The surface in play here is a pair of helices and a short loop on an acylphosphatase from Verrucomicrobiota. It is rich in glutamates, with a few basic and nonpolar side chains among them. The binder covering it is a nanobody, a single antibody domain with three binding loops, CDR1 to CDR3.

Target sequence: MSEQKIETEVWFSGLVQGVGFRYETLKVAKGYEVTGFVENLSDGRVHLLAQGDPTETKEFVEAVGERLSDYIRDTQQQSHPCESSLGSFQIRR

Starting nanobody: DVQLVESGGGLVQPGGSLRLSCAASESYIRYLPMAWYRQGPGEQRELVAVIRIRDRTEYADSVKGRFTISRDNAKNMVYLLMSNLRPEDTAVYYCNRNNRGPWGQGTQVTVSS

Folding the sequences together gives this model.
């Protein structure tokens, strides 16, 4: 039986827009079994939504934070059970 | 995509040891799951070992206790240390981004007396 998938949302603050953040996040996502999206918000933050098995999703979010740590000043995060999975991982405008 | 080049294969007697190396073109491989696979004659490619973030490792049952996957992030290298080799370990060994992206040429390991 598959474990319940989770959905983790992460909001990154800092010099996170205009630096290839979303593209690098997409590259990292290709190494994990996750779905979701990454997008710029109008307030200057980057929003990441990731869905998958708990361990996989946690490792993916950690990898993004480590890869892009030079740009990130602050991070907010919340997780909950995933009710409906997206079909892929993509950049959203 | 990252380019991966395997090396270190060769002919070795049963019970011998080899260390395979995988050179990566990109420095961010430390943030990706990396794996070794092998393909024997007439067989499908099978997972041998995987190394994940914080160097958490997993192994195929057939190699547990004999093989060790590791990486050196400063050199952008992934390694497979193979000990106590058996004839059934004979295969072309490949390094890959956990079954993602392009495959390299591989490196041949032959275990025979």
């Amino acid at each position: 039986m598959s474990e319940q998938k989770i959905e983790t949302e992460v909001w990154f603050s800092g010099l996170v827009q205009g630096v290839g953040f979303r593209y690098e996040t997409l590259k990292v996502a290709k190494g994990y079994e996750v779905t979701g999206f990454v997008e710029n918000l109008s307030d200057g933050r980057v929003h990441l939504l990731a869905q998958g098995d708990p361990t996989e999703t946690k490792e993916f979010v950690e990898a993004v934070g480590e890869r892009l740590s030079d740009y990130i000043r602050d991070t907010q995060q919340q997780s909950h059970p995933c009710e409906s999975s997206l079909g892929s991982f993509q950049i959203r405008r | 995509d990252v380019q991966l080049v395997e090396s270190g294969g060769g002919l070795v007697q049963p019970g011998g040891s080899l260390r395979l190396s995988c050179a990566a073109s990109e420095s961010y491989i430390r943030y990706l799951p990396m794996a070794w696979y092998r393909q024997g004659p007439g067989e499908q490619r099978e997972l041998v070992a995987v190394i994940r973030i914080r160097d958490r490792t997993e192994y195929a049952d057939s190699v547990k206790g004999r093989f060790t996957i590791s990486r050196d992030n400063a050199k952008n290298m992934v390694y497979l240390l193979m000990s106590n080799l058996r004839p059934e370990d004979t295969a072309v060994y490949y390094c890959n981004r956990n079954n993602r992206g392009p495959w390299g040429q591989g490196t041949q390991v032959t275990v025979s007396s």

Residues are numbered sequentially along each chain, without an antibody numbering scheme. Every structure and verdict here comes from computation, and no affinity is measured.

At the start, the binder's CDR1 lies over target residues K27, V28, G31, Y32, E66 and R67. CDR2 faces the target's acidic helix at E56, E59 and E62, and CDR3 reaches its loop residue E33. Each variant changes the best design so far, initially the starting nanobody, and is compared with it.

## Y31Q, L32T and R100N

Binder Y31 rests on target E66 and R67 and makes a backbone hydrogen bond to target Y32. Binder L32 touches target V28, and R100 forms a salt bridge with target E33. Are Y31Q, L32T and R100N together beneficial, detrimental or neutral?

The prediction is strongly detrimental, with no reliable binding pose. A ring, a greasy side chain and a charge vanish at once, so any of them could be responsible.

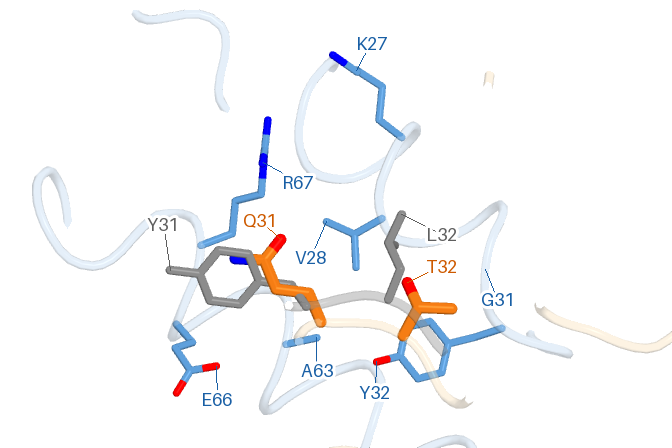
Y31Q and L32T near target V28, Y32, E66 and R67, with old side chains gray, new ones orange and target residues blue. In every panel, a dashed line is a polar contact in that particular model; the discussion ignores those that don't recur across predictions.

## Y28F, I53P and R56G

Binder Y28 leans on target K27, I53 sits against target E59, E62 and A63, and R56 pairs with target E59. How do Y28F, I53P and R56G alter the interaction?

It is predicted to be greatly diminished, and the binder cannot be placed with confidence. Proline restricts a backbone while glycine loosens it, so CDR2 may lose its shape along with a salt bridge.

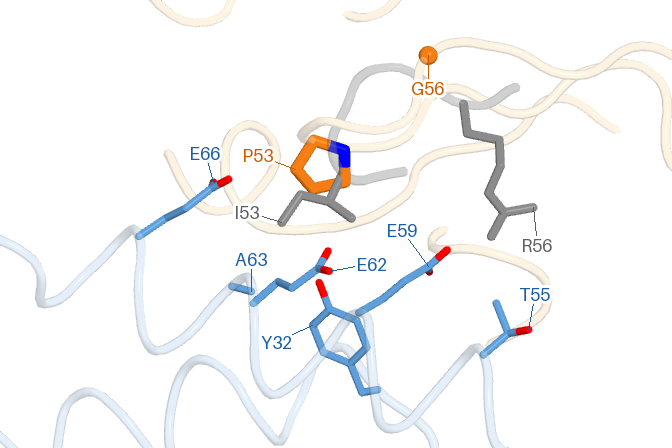
I53P and R56G beside target E59, E62 and A63.

## P33N

Binder P33 nestles against target G31 and Y32. Will P33N let the nanobody engage more strongly?

No, the prediction is weaker binding, with an uncertain pose. Proline offers a compact nonpolar surface and a constrained backbone, and asparagine probably replaces neither.

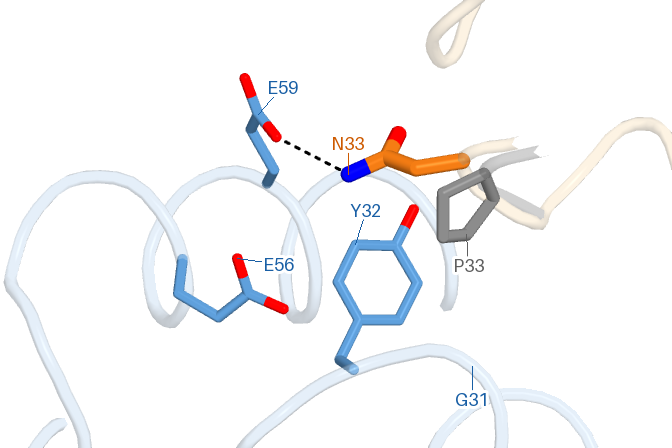
P33N next to target G31 and Y32.

## Y28Q, I53N and R100Q

Binder Y28 contacts target K27, I53 covers target E59, E62 and A63, and R100 pairs with target E33. Do Y28Q, I53N and R100Q help, hurt or make no difference?

They hurt badly in the prediction, and no convincing complex emerges. Neutral amides can form hydrogen bonds, but they are likely poor substitutes for nonpolar packing and a charge pair.

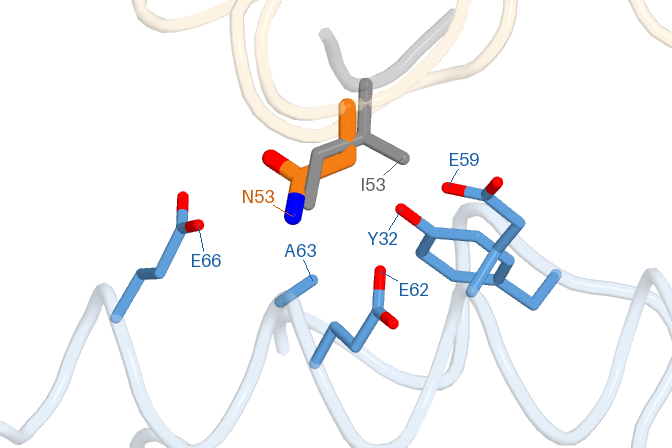
I53N facing target E59, E62 and A63.

## L32I, P33G and R100L

Binder L32 meets target V28, P33 meets target G31 and Y32, and R100 bridges to target E33. What do L32I, P33G and R100L do to the interaction?

They weaken it sharply in the model, leaving the pose unresolved. Glycine may slacken CDR1, and leucine cannot form a salt bridge, but the three effects cannot be separated.

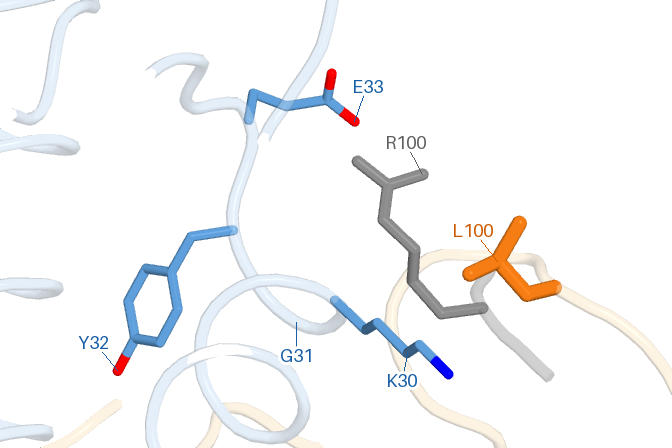
R100L near target E33, with the variant laid onto the earlier design's pose.

## Y31N, R52H and R100L

Binder Y31 lies on target E66 and R67, while R52 and R100 pair with target E56 and E33, respectively. Will Y31N, R52H and R100L give a tighter grip?

No, a far looser one is predicted, without a dependable pose. Histidine is mostly uncharged at neutral pH, so the variant likely gives up two charge pairs as well as the tyrosine ring.

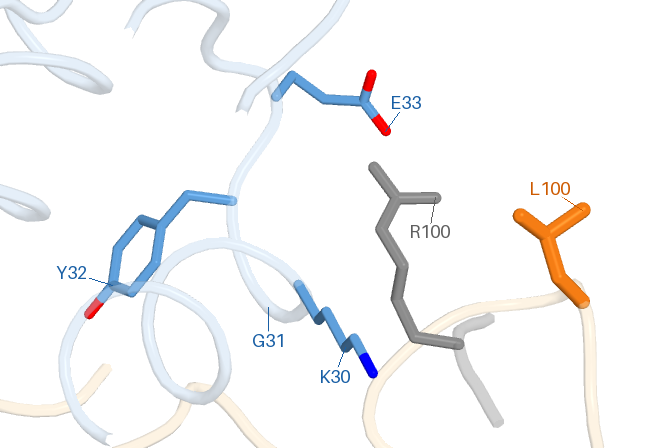
R100L beside target K30, G31, Y32 and E33, overlaid on the earlier design's pose.

## I53V

Binder I53 fits against target E59, E62 and A63. Is I53V, which trims a single carbon, beneficial, detrimental or neutral?

It is computed to be strongly detrimental, and the binder's position becomes uncertain. Isoleucine may fit closely against alanine and the carbon stems of the glutamates, though the known contacts do not explain so large a drop.

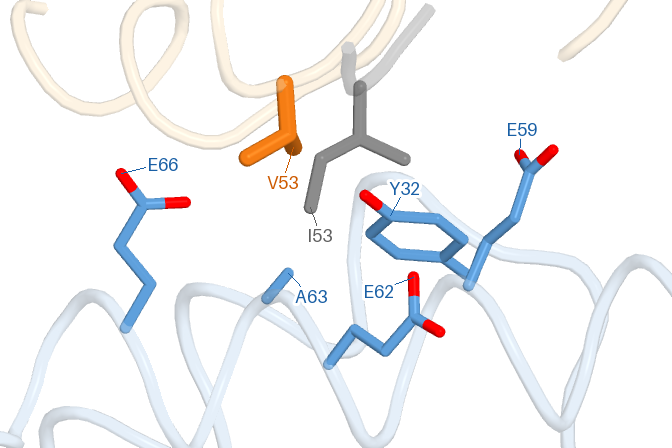
I53V against target E59, E62 and A63.

## Y31R

The ring of binder Y31 rests on target E66 and R67. How does Y31R affect the interaction?

The predicted interaction is much diminished, with no trustworthy pose. Arginine could in principle pair with E66, but it would also sit near the like charge of R67. Since glutamine and asparagine here also belong to poor variants, loss of the flat ring is a plausible common cause.

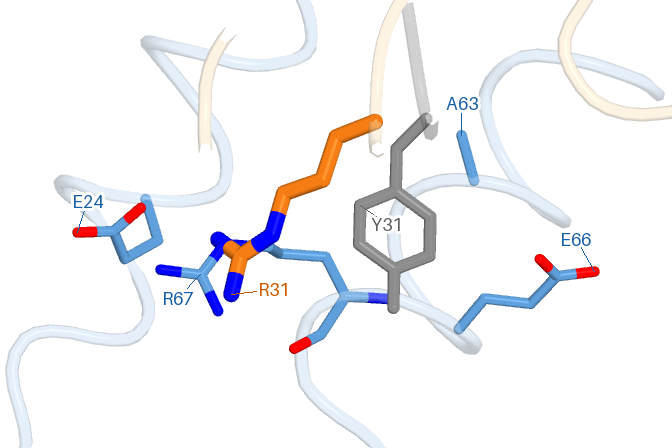
Y31R near target E66 and R67, superimposed on the earlier design's pose.

## R30L, L32F and R54E

Binder R30 has no consistent target contact, L32 touches target V28, and R54 pairs with target E62. Will R30L, L32F and R54E strengthen binding?

No, modelled binding is far weaker and no clear pose appears. R54E points a negative charge at an acidic helix, making it a natural suspect. The variant says little about phenylalanine at 32 on its own.

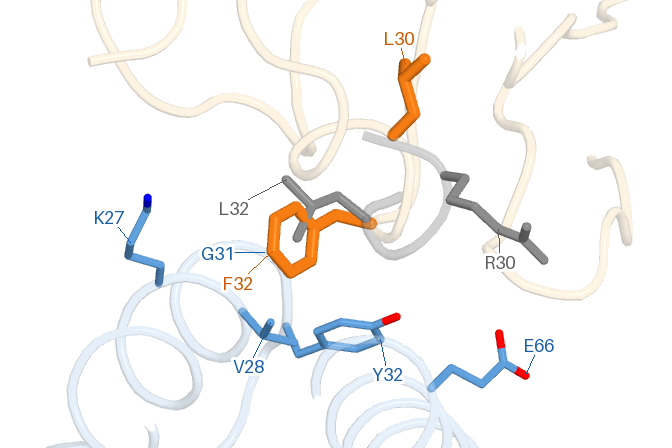
L32F and R30L near target V28, G31 and E66, laid onto the earlier design's pose.

## Y31Q, R52E and I53L

Binder Y31 lies against target E66 and R67, R52 bridges to target E56, and I53 contacts target E59, E62 and A63. Are Y31Q, R52E and I53L a gain, a loss or neither?

They are a large predicted loss, and the complex is left ill defined. Glutamate at 52 would likely repel its former partner, while the other changes disturb two positions already seen to be sensitive.

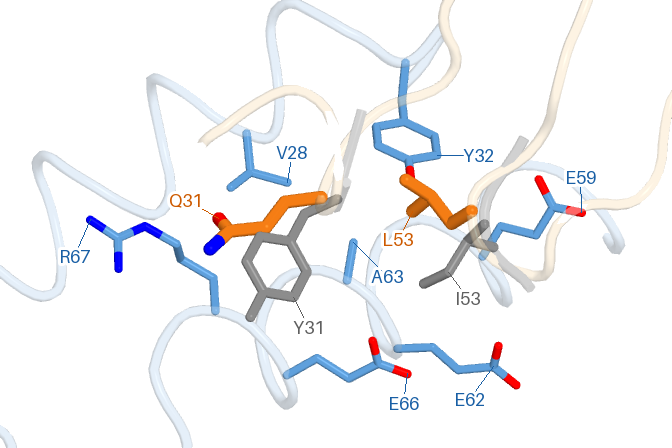
I53L and Y31Q near target E62, A63, E66 and R67, overlaid on the earlier design's pose.

## P33A

Binder P33 sits against target G31 and Y32. How does P33A change the interaction?

It is predicted to be diminished, and the pose is unreliable. Alanine is small and nonpolar yet fares poorly, as asparagine does, which suggests that proline's ring or backbone constraint is what counts.

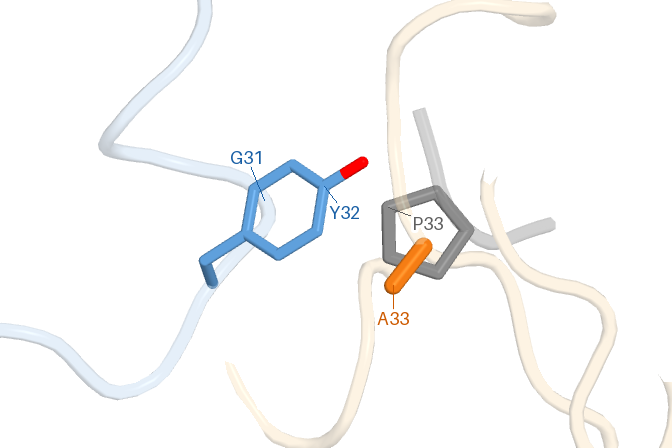
P33A beside target G31 and Y32.

## L32Y

Binder L32 touches only target V28. Will L32Y let the nanobody engage more strongly?

Yes, more strongly, according to the prediction, and this becomes the best design so far. The new tyrosine spans target V28 and G31 and hydrogen-bonds to the backbone of target K27. Glycine has no side chain, which probably leaves room for a ring to lie close and bring its hydroxyl to the backbone.

Other contacts shift too. Binder Y28 gains a hydrogen bond to target E24 and a contact with V28, binder R97 bonds to the backbone of target K30, and binder P33 loses touch with target G31.

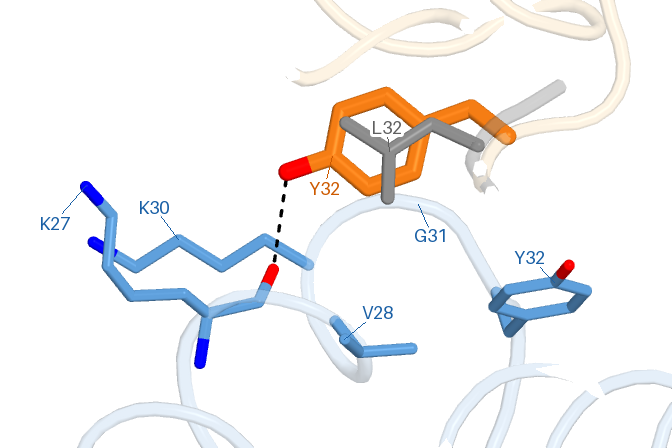
L32Y against target K27, V28 and G31.

## R30H, P33F and R100Y

With L32Y carried forward, binder R30 grazes target E66, P33 touches target Y32, and R100 lies along target Y32 and E33, pairing with the latter. Are R30H, P33F and R100Y beneficial, detrimental or neutral?

They are strongly detrimental in the model, with no settled pose. Losing the proline and the bridge to E33 could each contribute.

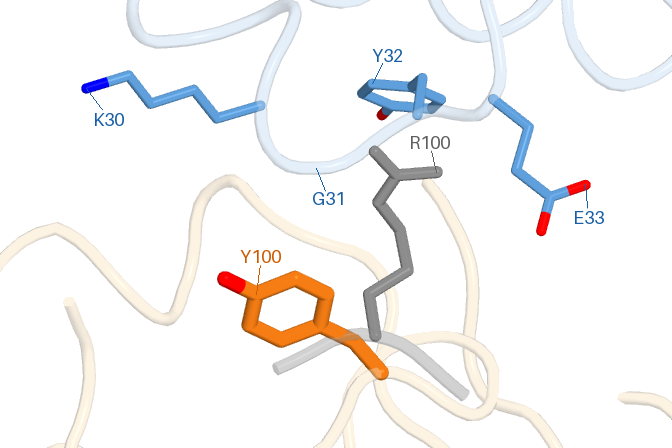
R100Y near target Y32 and E33, superimposed on the earlier design's pose.

## P33F

Binder P33 contacts target Y32. What does P33F do to the interaction by itself?

It greatly diminishes the predicted interaction, and the binder has no clear placement. This change alone could therefore account for the previous result. Smaller, polar and bulky replacements all do poorly, consistent with a need for proline's particular shape.

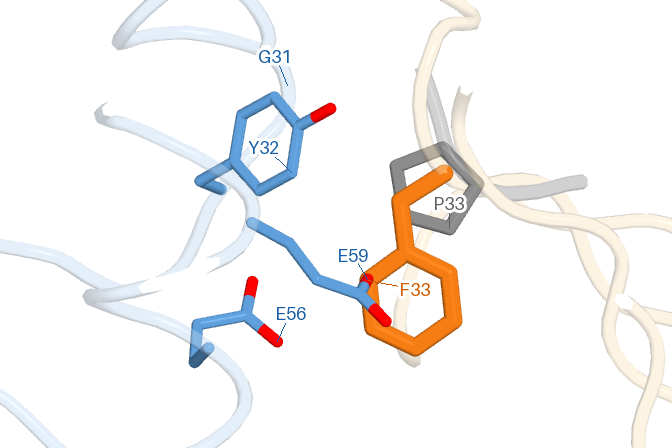
P33F next to target G31 and Y32.

## Y28F, R97I and R100K

Binder Y28 hydrogen-bonds to target E24 and R67 and rests on K27 and V28. Binder R97 bonds to the backbone of target K30 and touches G31, while R100 contacts target Y32 and pairs with E33. Will Y28F, R97I and R100K tighten binding?

Yes, predicted binding is much stronger, and all three join L32Y in the best design so far. Binder F28 lies on target K27, V28 and R67 without the hydrogen bonds, and I97 only brushes target G31. Binder K100 keeps the bridge to target E33 and now rests on K30 and G31.

The unchanged binder N98 gains hydrogen bonds to target E56 and the backbone of G31. CDR3 may simply seat better, but no single change can claim the credit.

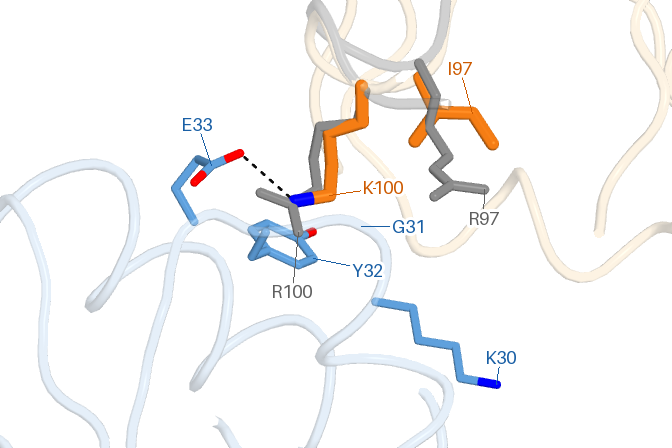
R100K and R97I beside target K30, G31 and E33.

## F28Y, R56I and I97V

Binder F28 contacts target K27, V28 and R67, R56 now pairs with both target E59 and E62, and I97 skims target G31. Do F28Y, R56I and I97V help, hurt or leave things level?

They hurt predicted binding. Binder Y28 keeps the packing and recovers hydrogen bonds to target E24 and R67, and V97 still skims G31, but I56 has no lasting contact. The lost salt bridges are the likeliest cause, and the added hydrogen bonds do not rescue the variant.

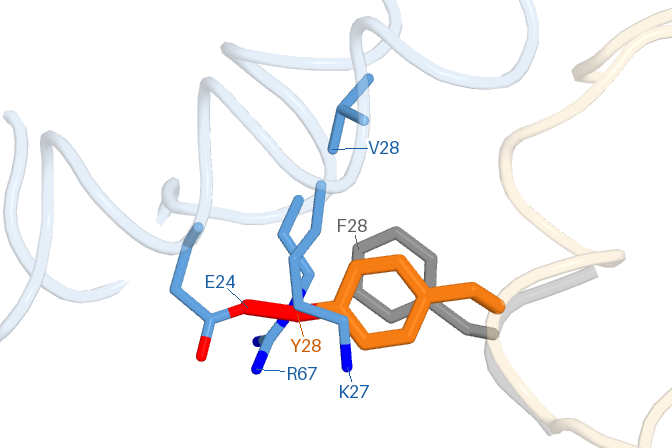
F28Y among target E24, K27, V28 and R67.

## Y32A, R54K and K100R

Binder Y32 covers target V28 and G31 and bonds to the K27 backbone. Binder R54 now pairs with target E66, and K100 pairs with target E33 while touching K30 and G31. How do Y32A, R54K and K100R alter the interaction?

It is much diminished in the prediction. Binder A32 hardly reaches target G31 and Y32, and K54 touches E66 without a salt bridge. Binder R100 bridges to target E56 instead of E33, bonds to the G31 backbone and lies on Y32 and E33.

Binder I97 presses closer to target G31, and F28 leaves target K27, V28 and R67 for K30. The binder seems to slide, perhaps because its tyrosine anchor is gone.

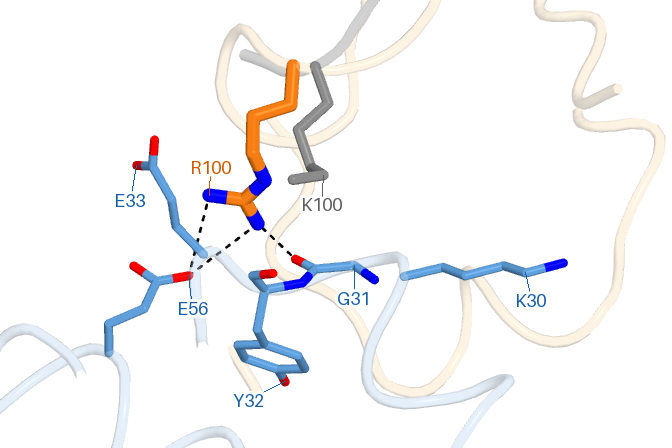
K100R near target G31, Y32, E33 and E56.

## Y32K, R52K and R54K

Binder Y32 contacts target K27, V28 and G31, R52 rests on target E59, and R54 bridges to target E66. Will Y32K, R52K and R54K make the binder hold on more strongly?

No, far less strongly by prediction, and no credible pose remains. Lysine at 32 would trade a ring for a charge over a nonpolar patch. This variant shares both the loss of that tyrosine and R54K with the previous one, so either may matter.

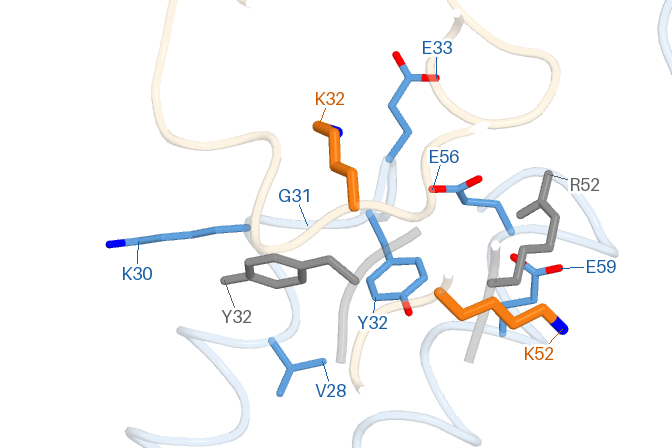
Y32K and R52K near target V28, G31 and E59.

## R56K

Binder R56 forms salt bridges with target E59 and E62. Is R56K beneficial, detrimental or neutral?

It is predicted to be about neutral, and the arginine stays. Lysine keeps the bridge to E59 and gives up E62. Set beside the isoleucine variant, this suggests that a positive charge reaching E59 is enough.

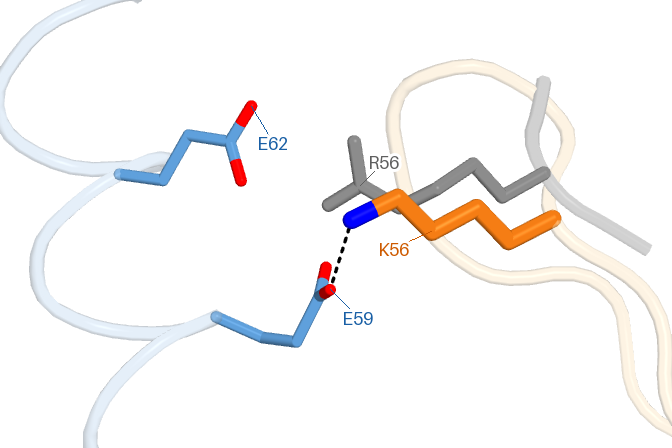
R56K beside target E59 and E62.

## What this target wants

The best design overall carries Y28F, L32Y, R97I and R100K. It is predicted to bind far better than the starting nanobody, with a confidently modelled interface.

Final nanobody: DVQLVESGGGLVQPGGSLRLSCAASESFIRYYPMAWYRQGPGEQRELVAVIRIRDRTEYADSVKGRFTISRDNAKNMVYLLMSNLRPEDTAVYYCNINNKGPWGQGTQVTVSS

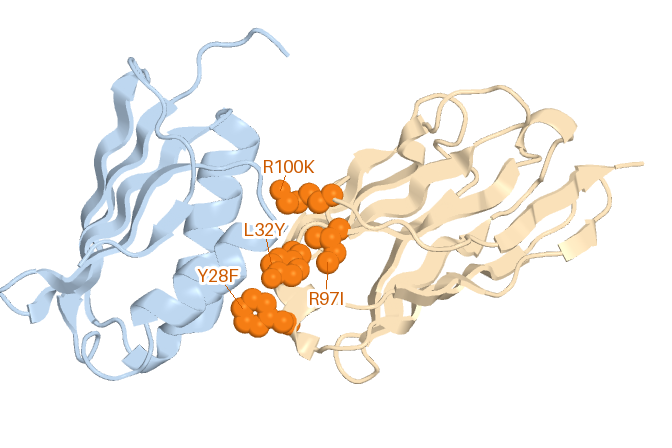
The final complex, with the target pale blue, the binder pale orange and side chains that differ from the start as orange spheres.

In CDR1, the predictions favor rings. Tyrosine at binder position 32 covers target V28 and G31 and bonds to the K27 backbone, and it is the only gain traced to one change. Binder Y31 lies over target E66 and R67, P33 meets target Y32, and F28 rests on target K27, V28 and R67 with no apparent need for a hydroxyl.

In CDR2, they favor isoleucine at 53, against target E62, A63 and E66, surrounded by positive charge. Binder R52 touches target E59, R54 pairs with target E66, and either arginine or lysine serves at 56. In CDR3, the favored combination is I97, N98 bonding to target G31 and E56, and K100 paired with target E33.

The clearest things to avoid are replacing binder P33, shortening I53 to valine and putting arginine at 31, each of which lowers predicted binding on its own. With less certainty, since the changes come in groups, the predictions also disfavor acidic residues at 52 or 54, alanine or lysine at 32, and loss of the positive charge at 56 or 100.